Designing a minibinder against a DUF3144 domain-containing protein

A phenylalanine on one of the target's helices is the most distinctive residue of this site, a large aromatic ring among asparagines, glutamates and smaller aliphatic side chains. The target is a DUF3144 domain-containing protein from Gammaproteobacteria, and the binder is a 68-residue, three-helix miniprotein.

Target sequence: MAKLPDEQREIHAKYTSAFIKLANDLKDEGGEIQVISAALMSASGIYATYTTSGNEGYLHQSGIDKVTEVYKNNLTFIQSMKKAEAEKGNA

Starting binder: SEIERILDRYEDEMYERVEEWLKEKGNASEEDSKLMALNVSMFFGKLREKAKRGEVSDVLRIIRNLFQ

Structure prediction before any mutation:
């Protein structure tokens, strides 16, 4: 797969960091982590509707399945990275 | 610098690995491929920032864990 343009990569990283900062601020203000996580999932689902539904304003089951598969792949990649970060390494 | 050259090489390799993984699943969409490319870029951006802070040993450990 091809590397995306620098501008897209930078904006994606910027927005991701902004969302994480907001979540951390809410936690520091006393928010429960499970509620914050649930809110992020709800927001993502709402925006997924905006990006993929086209004219109807909602997703059919095939669209739901497609979005779910994308999320699963994303989460799988993130966990691989977190595992690499957490492991002490061998030597 | 040498660490920057190392990270550029492993980032390219990670793009190839993720592409292969998505291909093996057989159901990866264009959106999947784009999101994964963005995730690879963001992760390696994080590693470059760690290296700029002098955390080169930590960066190399992470790379080793990913590509072992």
């Amino acid at each position: 797969m091809a590397k995306l343009p620098d501008e897209q990569r930078e904006i994606h990283a910027k927005y991701t960091s902004a969302f994480i900062k907001l979540a951390n601020d809410l936690k520091d203000e006393g928010g429960e982590i499970q509620v914050i996580s649930a809110a992020l999932m709800s927001a993502s689902g709402i925006y997924a509707t905006y990006t993929t539904s086209g004219n109807e304003g909602y997703l059919h089951q095939s669209g739901i399945d497609k979005v779910t598969e994308v999320y699963k792949n994303n989460l799988t990649f993130i966990q691989s990275m977190k595992k690499a970060e957490a492991e002490k390494g061998n030597a | 610098s040498e660490i920057e050259r190392i990270l550029d090489r492993y980032e390219d390799e990670m793009y190839e690995r993720v592409e292969e993984w998505l291909k093996e699943k057989g159901n990866a969409s264009e959106e999947d491929s784009k999101l994964m490319a963005l995730n690879v870029s963001m992760f390696f951006g994080k590693l470059r920032e760690k290296a700029k802070r002098g955390e080169v040993s930590d960066v190399l450990r992470i790379i080793r864990n990913l590509f072992q």

That ring is the target's Phe77. The binder's first two helices meet it and the target's N-terminal region, while the third lies against the target's C-terminal end. All structures and effects on binding here are computed, with none measured. Edits always refer to the binder, and each design is built on and compared with the reference, meaning the best design so far.

1. Judged against the reference, R61I is predicted to weaken binding. Arg61, on the binder's third helix, hydrogen-bonds to the backbone of the target's Glu85 and Glu87 and rests against Lys88. Isoleucine keeps the Lys88 contact, but its side chain cannot donate hydrogen bonds. A new salt bridge from the binder's Asp58 to Lys88 apparently fails to compensate, and the binder's Lys50 now sits near that same positive charge. Arg61 stays.

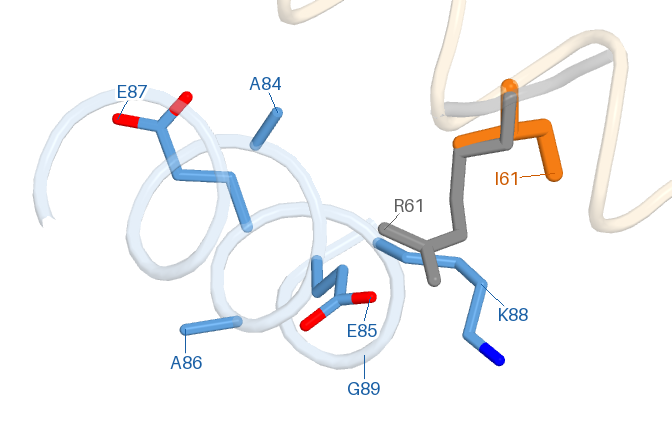
R61I beside the target's Glu85, Glu87 and Lys88, with the old side chain gray, the new one orange and target residues blue. In every panel, a dashed line is a polar contact in that particular model; a bond that most other predictions lack is treated as absent in the text.

2. For mutant L35K, predicted binding is preserved. Leu35, on the second helix, lies against the target's Asn74, whereas lysine only grazes Asn74 and Val70. The salt bridge from the binder's Lys46 to the target's Glu85 also drops out. The contacts don't explain why these losses cost so little. With nothing gained, the edit is dropped.

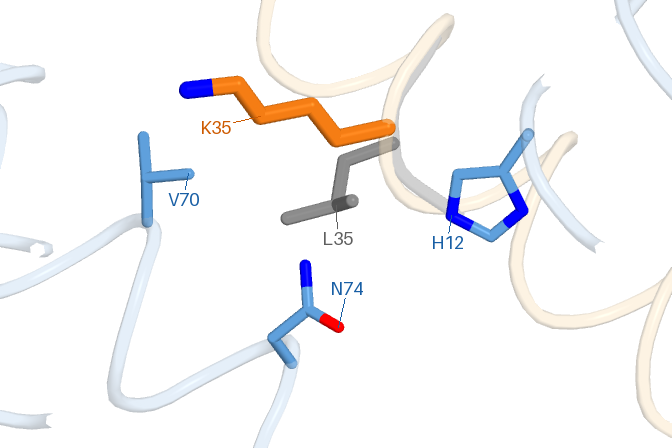
L35K with the target's Val70 and Asn74.

3. The Y15L change is neutral for predicted binding. On the first helix, leucine covers the target's Met1 and Lys3 as tyrosine does, and the binder's Glu11 settles against Lys3. A bulky aliphatic side chain seems to serve here as well as a ring. The reference keeps Tyr15.

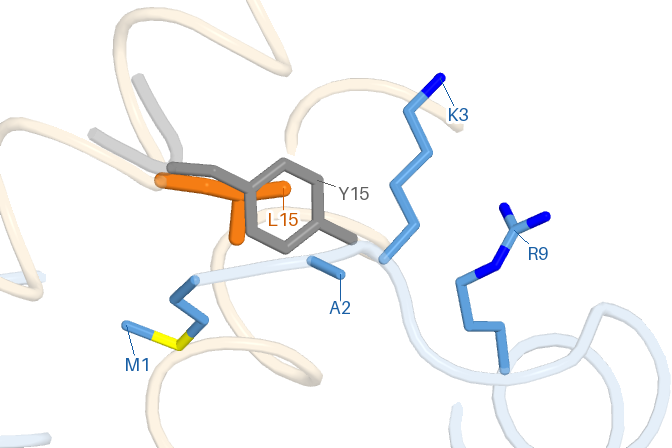
Y15L with the target's Met1 and Lys3.

4. Here's the takeaway for M36L/N39Q: predicted binding improves. Both positions are on the second helix. Met36 touches the target's Asn73, Asn74 and Phe77, while leucine keeps only Asn73. Gln39 trades the asparagine's hydrogen bond to Asn74 for packing, stays against Phe77 and extends to Ile78. That longer reach over hydrophobic surface may be the benefit, but the two edits aren't separated. This becomes the reference.

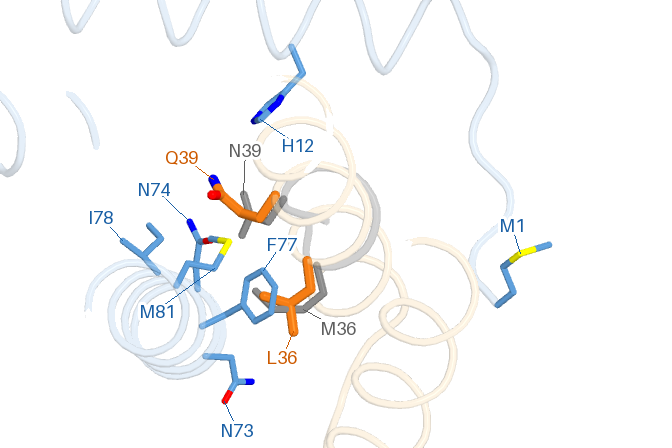
M36L/N39Q with the target's Asn73, Asn74, Phe77 and Ile78.

5. The computed effect of N27Q on binding is neutral. Asn27, in the loop after the first helix, just brushes the target's Glu69. The longer glutamine sits against it and hydrogen-bonds to both Glu69 and Asn73. Meanwhile the binder's Asp32 loses its Asn73 hydrogen bond and Val70 contact, and Lys25 stops leaning on Asn73. The gains and losses appear to cancel, and the edit isn't kept.

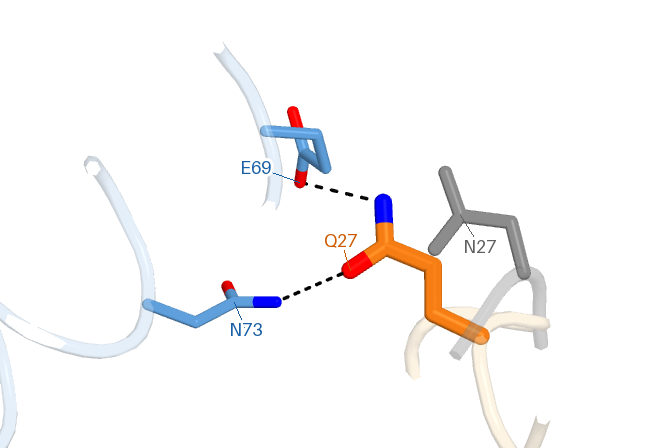
N27Q with the target's Glu69 and Asn73.

6. Flagging S29G/E31I/S41H/M42K: predicted to bind more loosely than the reference. Gly29 in the loop and Ile31 on the second helix make no lasting target contact, where Glu31 lies against the target's Val70. His41 still touches Arg9 but lacks the serine's hydrogen bond. Lys42 keeps Ala13 and Thr16 but loses His12, and brings a charge to a patch that methionine covers without one. Any of these could contribute, and none is kept.

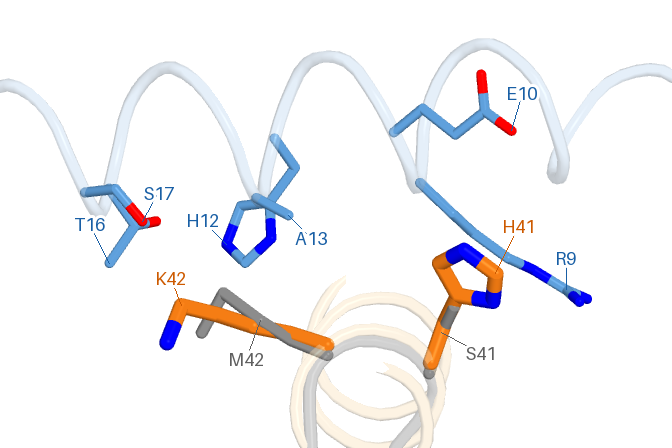
S41H/M42K with the target's Arg9, His12, Ala13 and Thr16.

7. Judged against the reference, L35V confers improved predicted binding. In the current reference, Leu35 only skims the target's Val70, while valine nestles against both Val70 and Asn74. Nearby, the binder's Leu38 gains Gln8, and Gln39 gives up packing against Asn74 and reaches Met81. A compact branched side chain plausibly seats this helix better than the longer leucine or lysine. Val35 is carried forward.

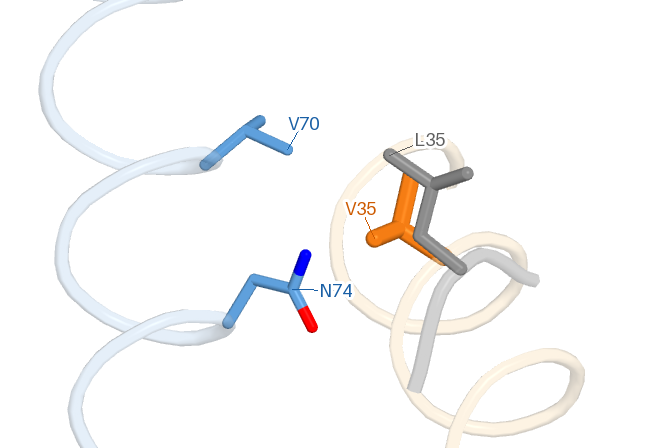
L35V with the target's Val70 and Asn74.

8. For mutant K25E/D32L/L38V/N65V, predicted binding is greatly diminished. The model cannot place this binder reliably, so only the old contacts offer clues. Lys25 pairs with the target's Glu69, which a glutamate would repel. Leu32 and Val65 cannot make the side-chain hydrogen bonds that Asp32 forms with Asn73 and Asn65 with the Ala84 and Glu87 backbone. Valine is probably also short for Leu38's span across Leu4, Gln8, Arg9 and His12. The set is discarded.

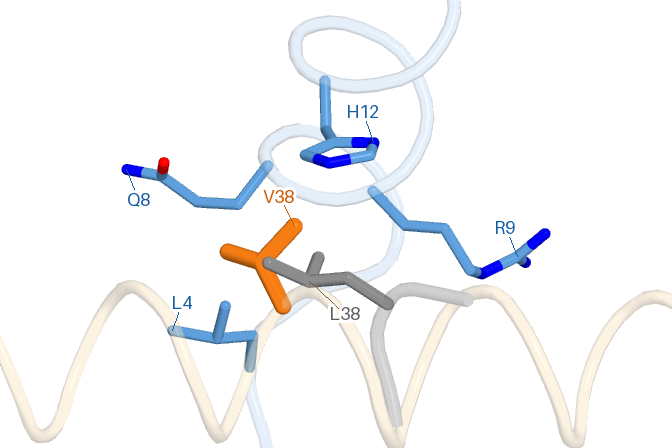
L38V with the target's Leu4, Gln8, Arg9 and His12.

9. The L22Y/K34R/L36N/S41A change hurts predicted binding. Tyr22, on the first helix, remains as marginal as the leucine. Arg34 firms up contact with the target's Leu4, and Asn36 hydrogen-bonds to Asn73 while exchanging Asn74 for Phe77. However, Ala41 loses the serine's hydrogen bond to Arg9, and the binder's Val18, Trp21 and Lys25 slip off Met1, Thr76 and Asn73, respectively. That loosening of the first helix may outweigh the gains. The reference stands.

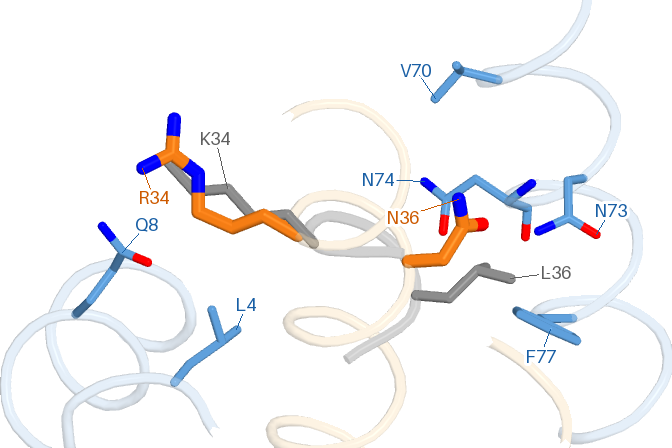
K34R/L36N with the target's Leu4, Asn73, Asn74 and Phe77.

10. Here's the takeaway for E31H/L36A/R61Y/L66F: predicted binding deteriorates sharply. No trustworthy arrangement of the complex emerges. Tyrosine is unlikely to reproduce Arg61's backbone hydrogen bonds, and alanine removes most of the side chain that meets the target's Asn73 and Asn74. The edits also put rings where Glu31 meets Val70 and Leu66 meets Ala84. The damage can't be pinned on one edit, and all are dropped.

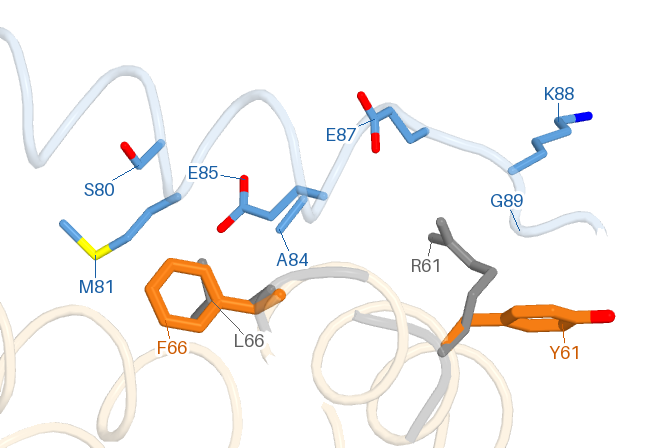
R61Y/L66F with the target's Ala84, Glu85, Glu87 and Lys88.

11. The computed effect of N27A/K34R/K46R/I62F on binding is detrimental. Ala27 still touches the target's Glu69, and Arg34 stays at the fringe of Leu4 and Gln8. On the third helix, Phe62 adds Met81 to the isoleucine's Ala84 and Glu85 contacts. But Arg46, despite keeping the charge, loses the salt bridge to Glu85, and the binder's Phe43 leaves that residue too. The larger side chains may disturb the fit around Glu85. Nothing is kept.

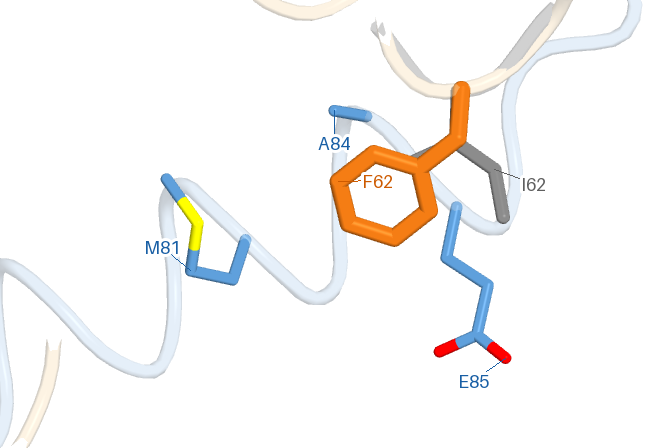
I62F with the target's Met81, Ala84 and Glu85.

12. Flagging M14L/W21F/D32E/Q39N: likely weaker than the reference, by prediction. On the first helix, Leu14 retains the target's Phe77, but the smaller Phe21 loses Thr76. Glu32 keeps the aspartate's contacts while bringing its negative charge close to Glu69. Gln39 hydrogen-bonds to Asn74 in the current reference, and asparagine does too, but falls short of Ile78 and Met81. Reduced hydrophobic coverage and charge repulsion are both plausible causes. The reference is unchanged.

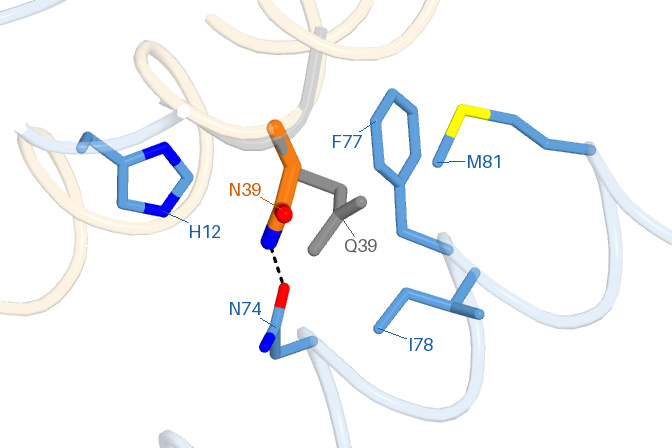
Q39N with the target's Asn74, Phe77, Ile78 and Met81.

13. Judged against the reference, I62L confers diminished predicted binding. Leucine keeps the target's Glu85 but loses Ala84. The binder's Phe43, Lys46 and Arg61 all lose their hold on Glu85, although Arg61 finds the Ala84 backbone. Since leucine and isoleucine are isomers, shape is the likely issue: isoleucine's branch near the backbone seems to support this whole cluster. Ile62 stays.

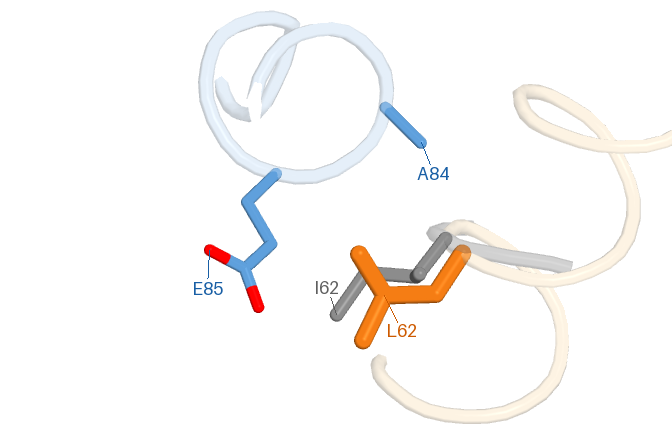
I62L with the target's Ala84 and Glu85.

14. For mutant D32E/K34E/A37E/R61E, modelled binding is diminished. On the second helix, Glu37 expands on the alanine's contact with the target's Leu4, adding a hydrogen bond to its backbone, a Lys3 contact and a salt bridge to Arg9. Glu34 also settles against Leu4. However, Glu32 again approaches Glu69, and Glu61 replaces all of the arginine's interactions with a hydrogen bond to the Gly89 backbone. Those costs may mask a useful local gain. The set is dropped.

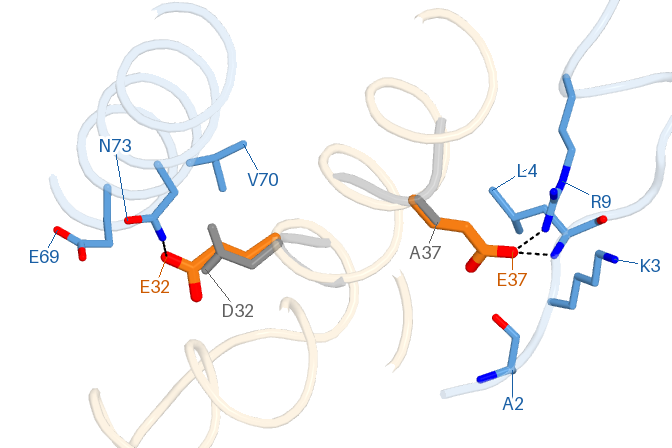
D32E/A37E with the target's Lys3, Leu4, Arg9, Glu69 and Asn73.

15. The V18A/D32N/L38F/M42A change badly hurts predicted binding. Ala18, on the first helix, loses the target's Phe77 and hardly reaches Met1. Ala42 gives up Ala13 and Thr16 and only grazes His12, while Phe38 loses Arg9. Asn32 keeps the aspartate's Val70 contact and Asn73 hydrogen bond. Stripping hydrophobic bulk from two separate patches is the likeliest explanation, though no edit is isolated. The reference stands.

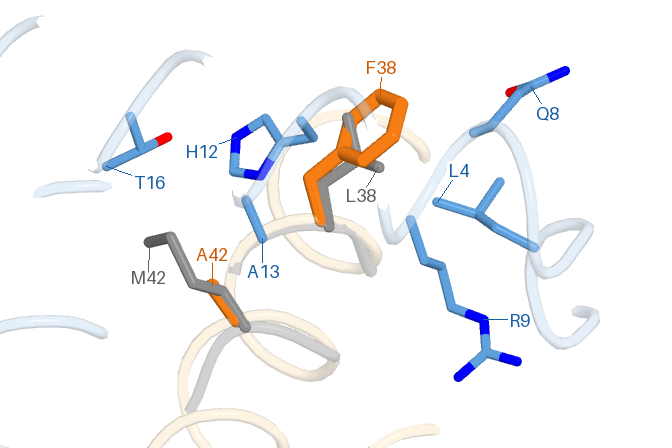
L38F/M42A with the target's Leu4, Arg9, His12, Ala13 and Thr16.

16. Here's the takeaway for D32Y/Q39M/F43H/R61Q: predicted binding falls steeply. The bound position is too uncertain to read new contacts from. Tyrosine may crowd Asp32's spot by the target's Val70 and Asn73, and methionine cannot replace Gln39's hydrogen bond to Asn74. Histidine offers Met81 a more polar ring than Phe43, and glutamine lacks Arg61's reach and charge. None is kept.

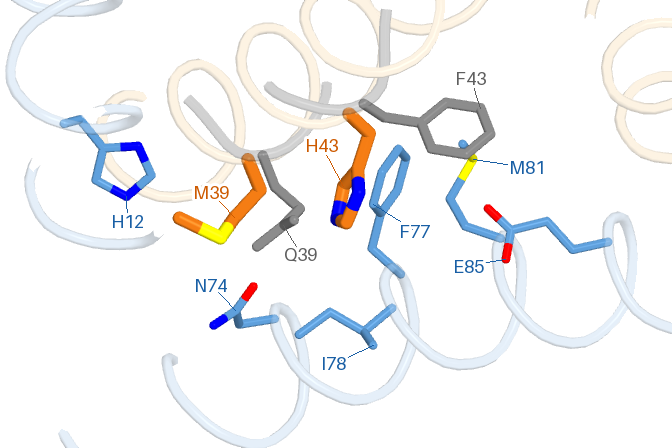
Q39M/F43H with the target's Asn74, Phe77, Met81 and Glu85.

17. The computed effect of N27Q/D32N/K34F/V40A on binding is favorable. Gln27 adds a hydrogen bond to the target's Asn73. Asn32 keeps Val70 and Asn73 and, with an amide to donate from, also hydrogen-bonds to Glu69. Phe34 lies against Leu4 and Gln8, which lysine only skims. Ala40 retains Phe77, and the binder's Leu36 now reaches that ring too. Lys25's salt bridge to Glu69 and Glu19's hydrogen bond to the Met1 backbone are lost. N27Q alone is neutral in design 5, so the gain probably depends on the other edits or their combination. This becomes the reference.

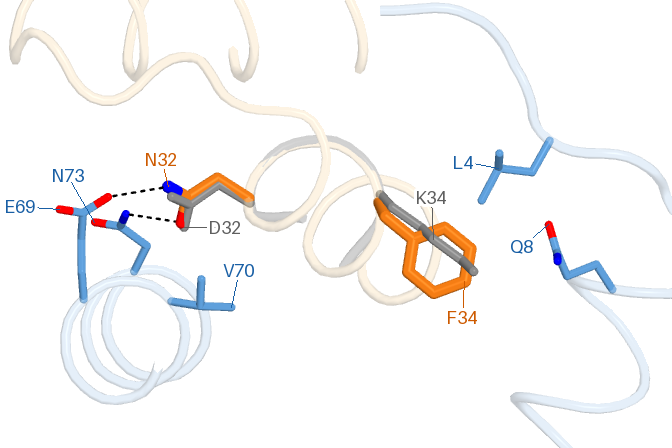
D32N/K34F with the target's Leu4, Gln8, Glu69 and Asn73.

18. Flagging M14V/Q27K/L36T/R61N: predicted to be far looser than the reference. The model finds no dependable way to dock it. Valine and threonine shorten two side chains that meet the target's Phe77, lysine replaces the amide bonded to Asn73, and asparagine is probably too short for Arg61's backbone partners. These are inferences from the old contacts, and the edits are discarded.

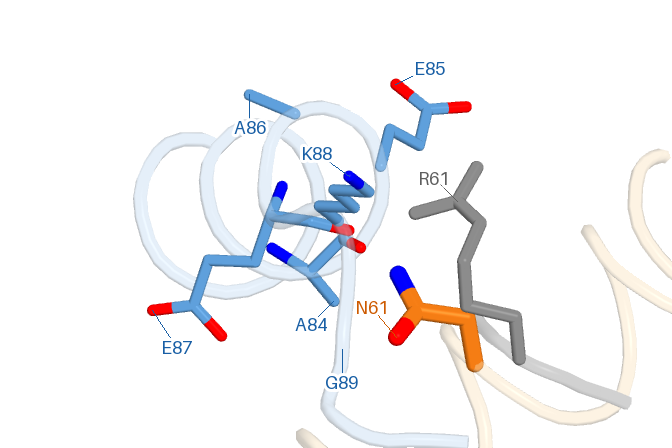
R61N, with the variant laid onto the earlier design's pose, beside the target's Glu85, Glu87 and Lys88.

Design 17 is the best overall, carrying N27Q/D32N/K34F/L35V/M36L/N39Q/V40A. It is predicted to bind far better than the start, with a confidently modelled interface.

Final binder: SEIERILDRYEDEMYERVEEWLKEKGQASEENSFVLALQASMFFGKLREKAKRGEVSDVLRIIRNLFQ

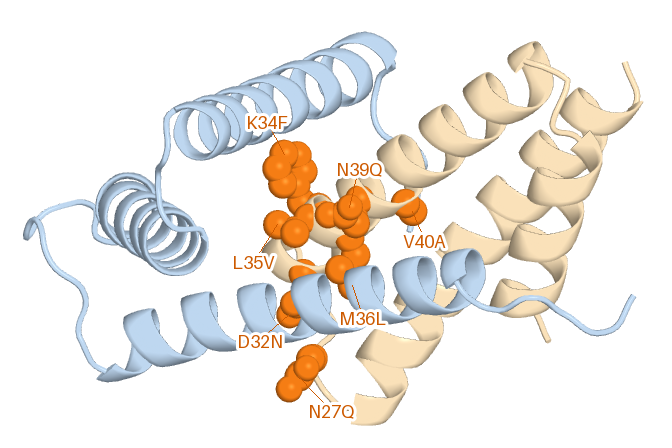
The final complex, with the target pale blue, the binder pale orange and side chains that differ from the start as orange spheres.

So what does this target want? The predictions favor a mostly hydrophobic surround for its Phe77, supplied by the binder's Met14, Val18, Leu36 and Ala40, with Gln39 long enough to reach Ile78 and Met81 while hydrogen-bonding to Asn74. Compact Val35 suits the target's Val70 and Asn74. Toward the target's N-terminus, the best design uses Phe34, Leu38 and Met42 for coverage and Ser41 for a hydrogen bond to Arg9, while binder position 15 accepts tyrosine or leucine.

Near the target's Glu69 and Asn73, the predictions favor neutral amides at binder positions 27 and 32, though that evidence comes from combined edits. At the target's C-terminal end, single edits support keeping the binder's Arg61 for its backbone hydrogen bonds and Ile62 for its shape, alongside Phe43, Lys46 and Asn65. The predictions argue against replacing Arg61 or Ile62 and, less directly, against cutting hydrophobic contact residues such as Val18 and Met42 down to alanine or extending negative charge toward the target's Glu69.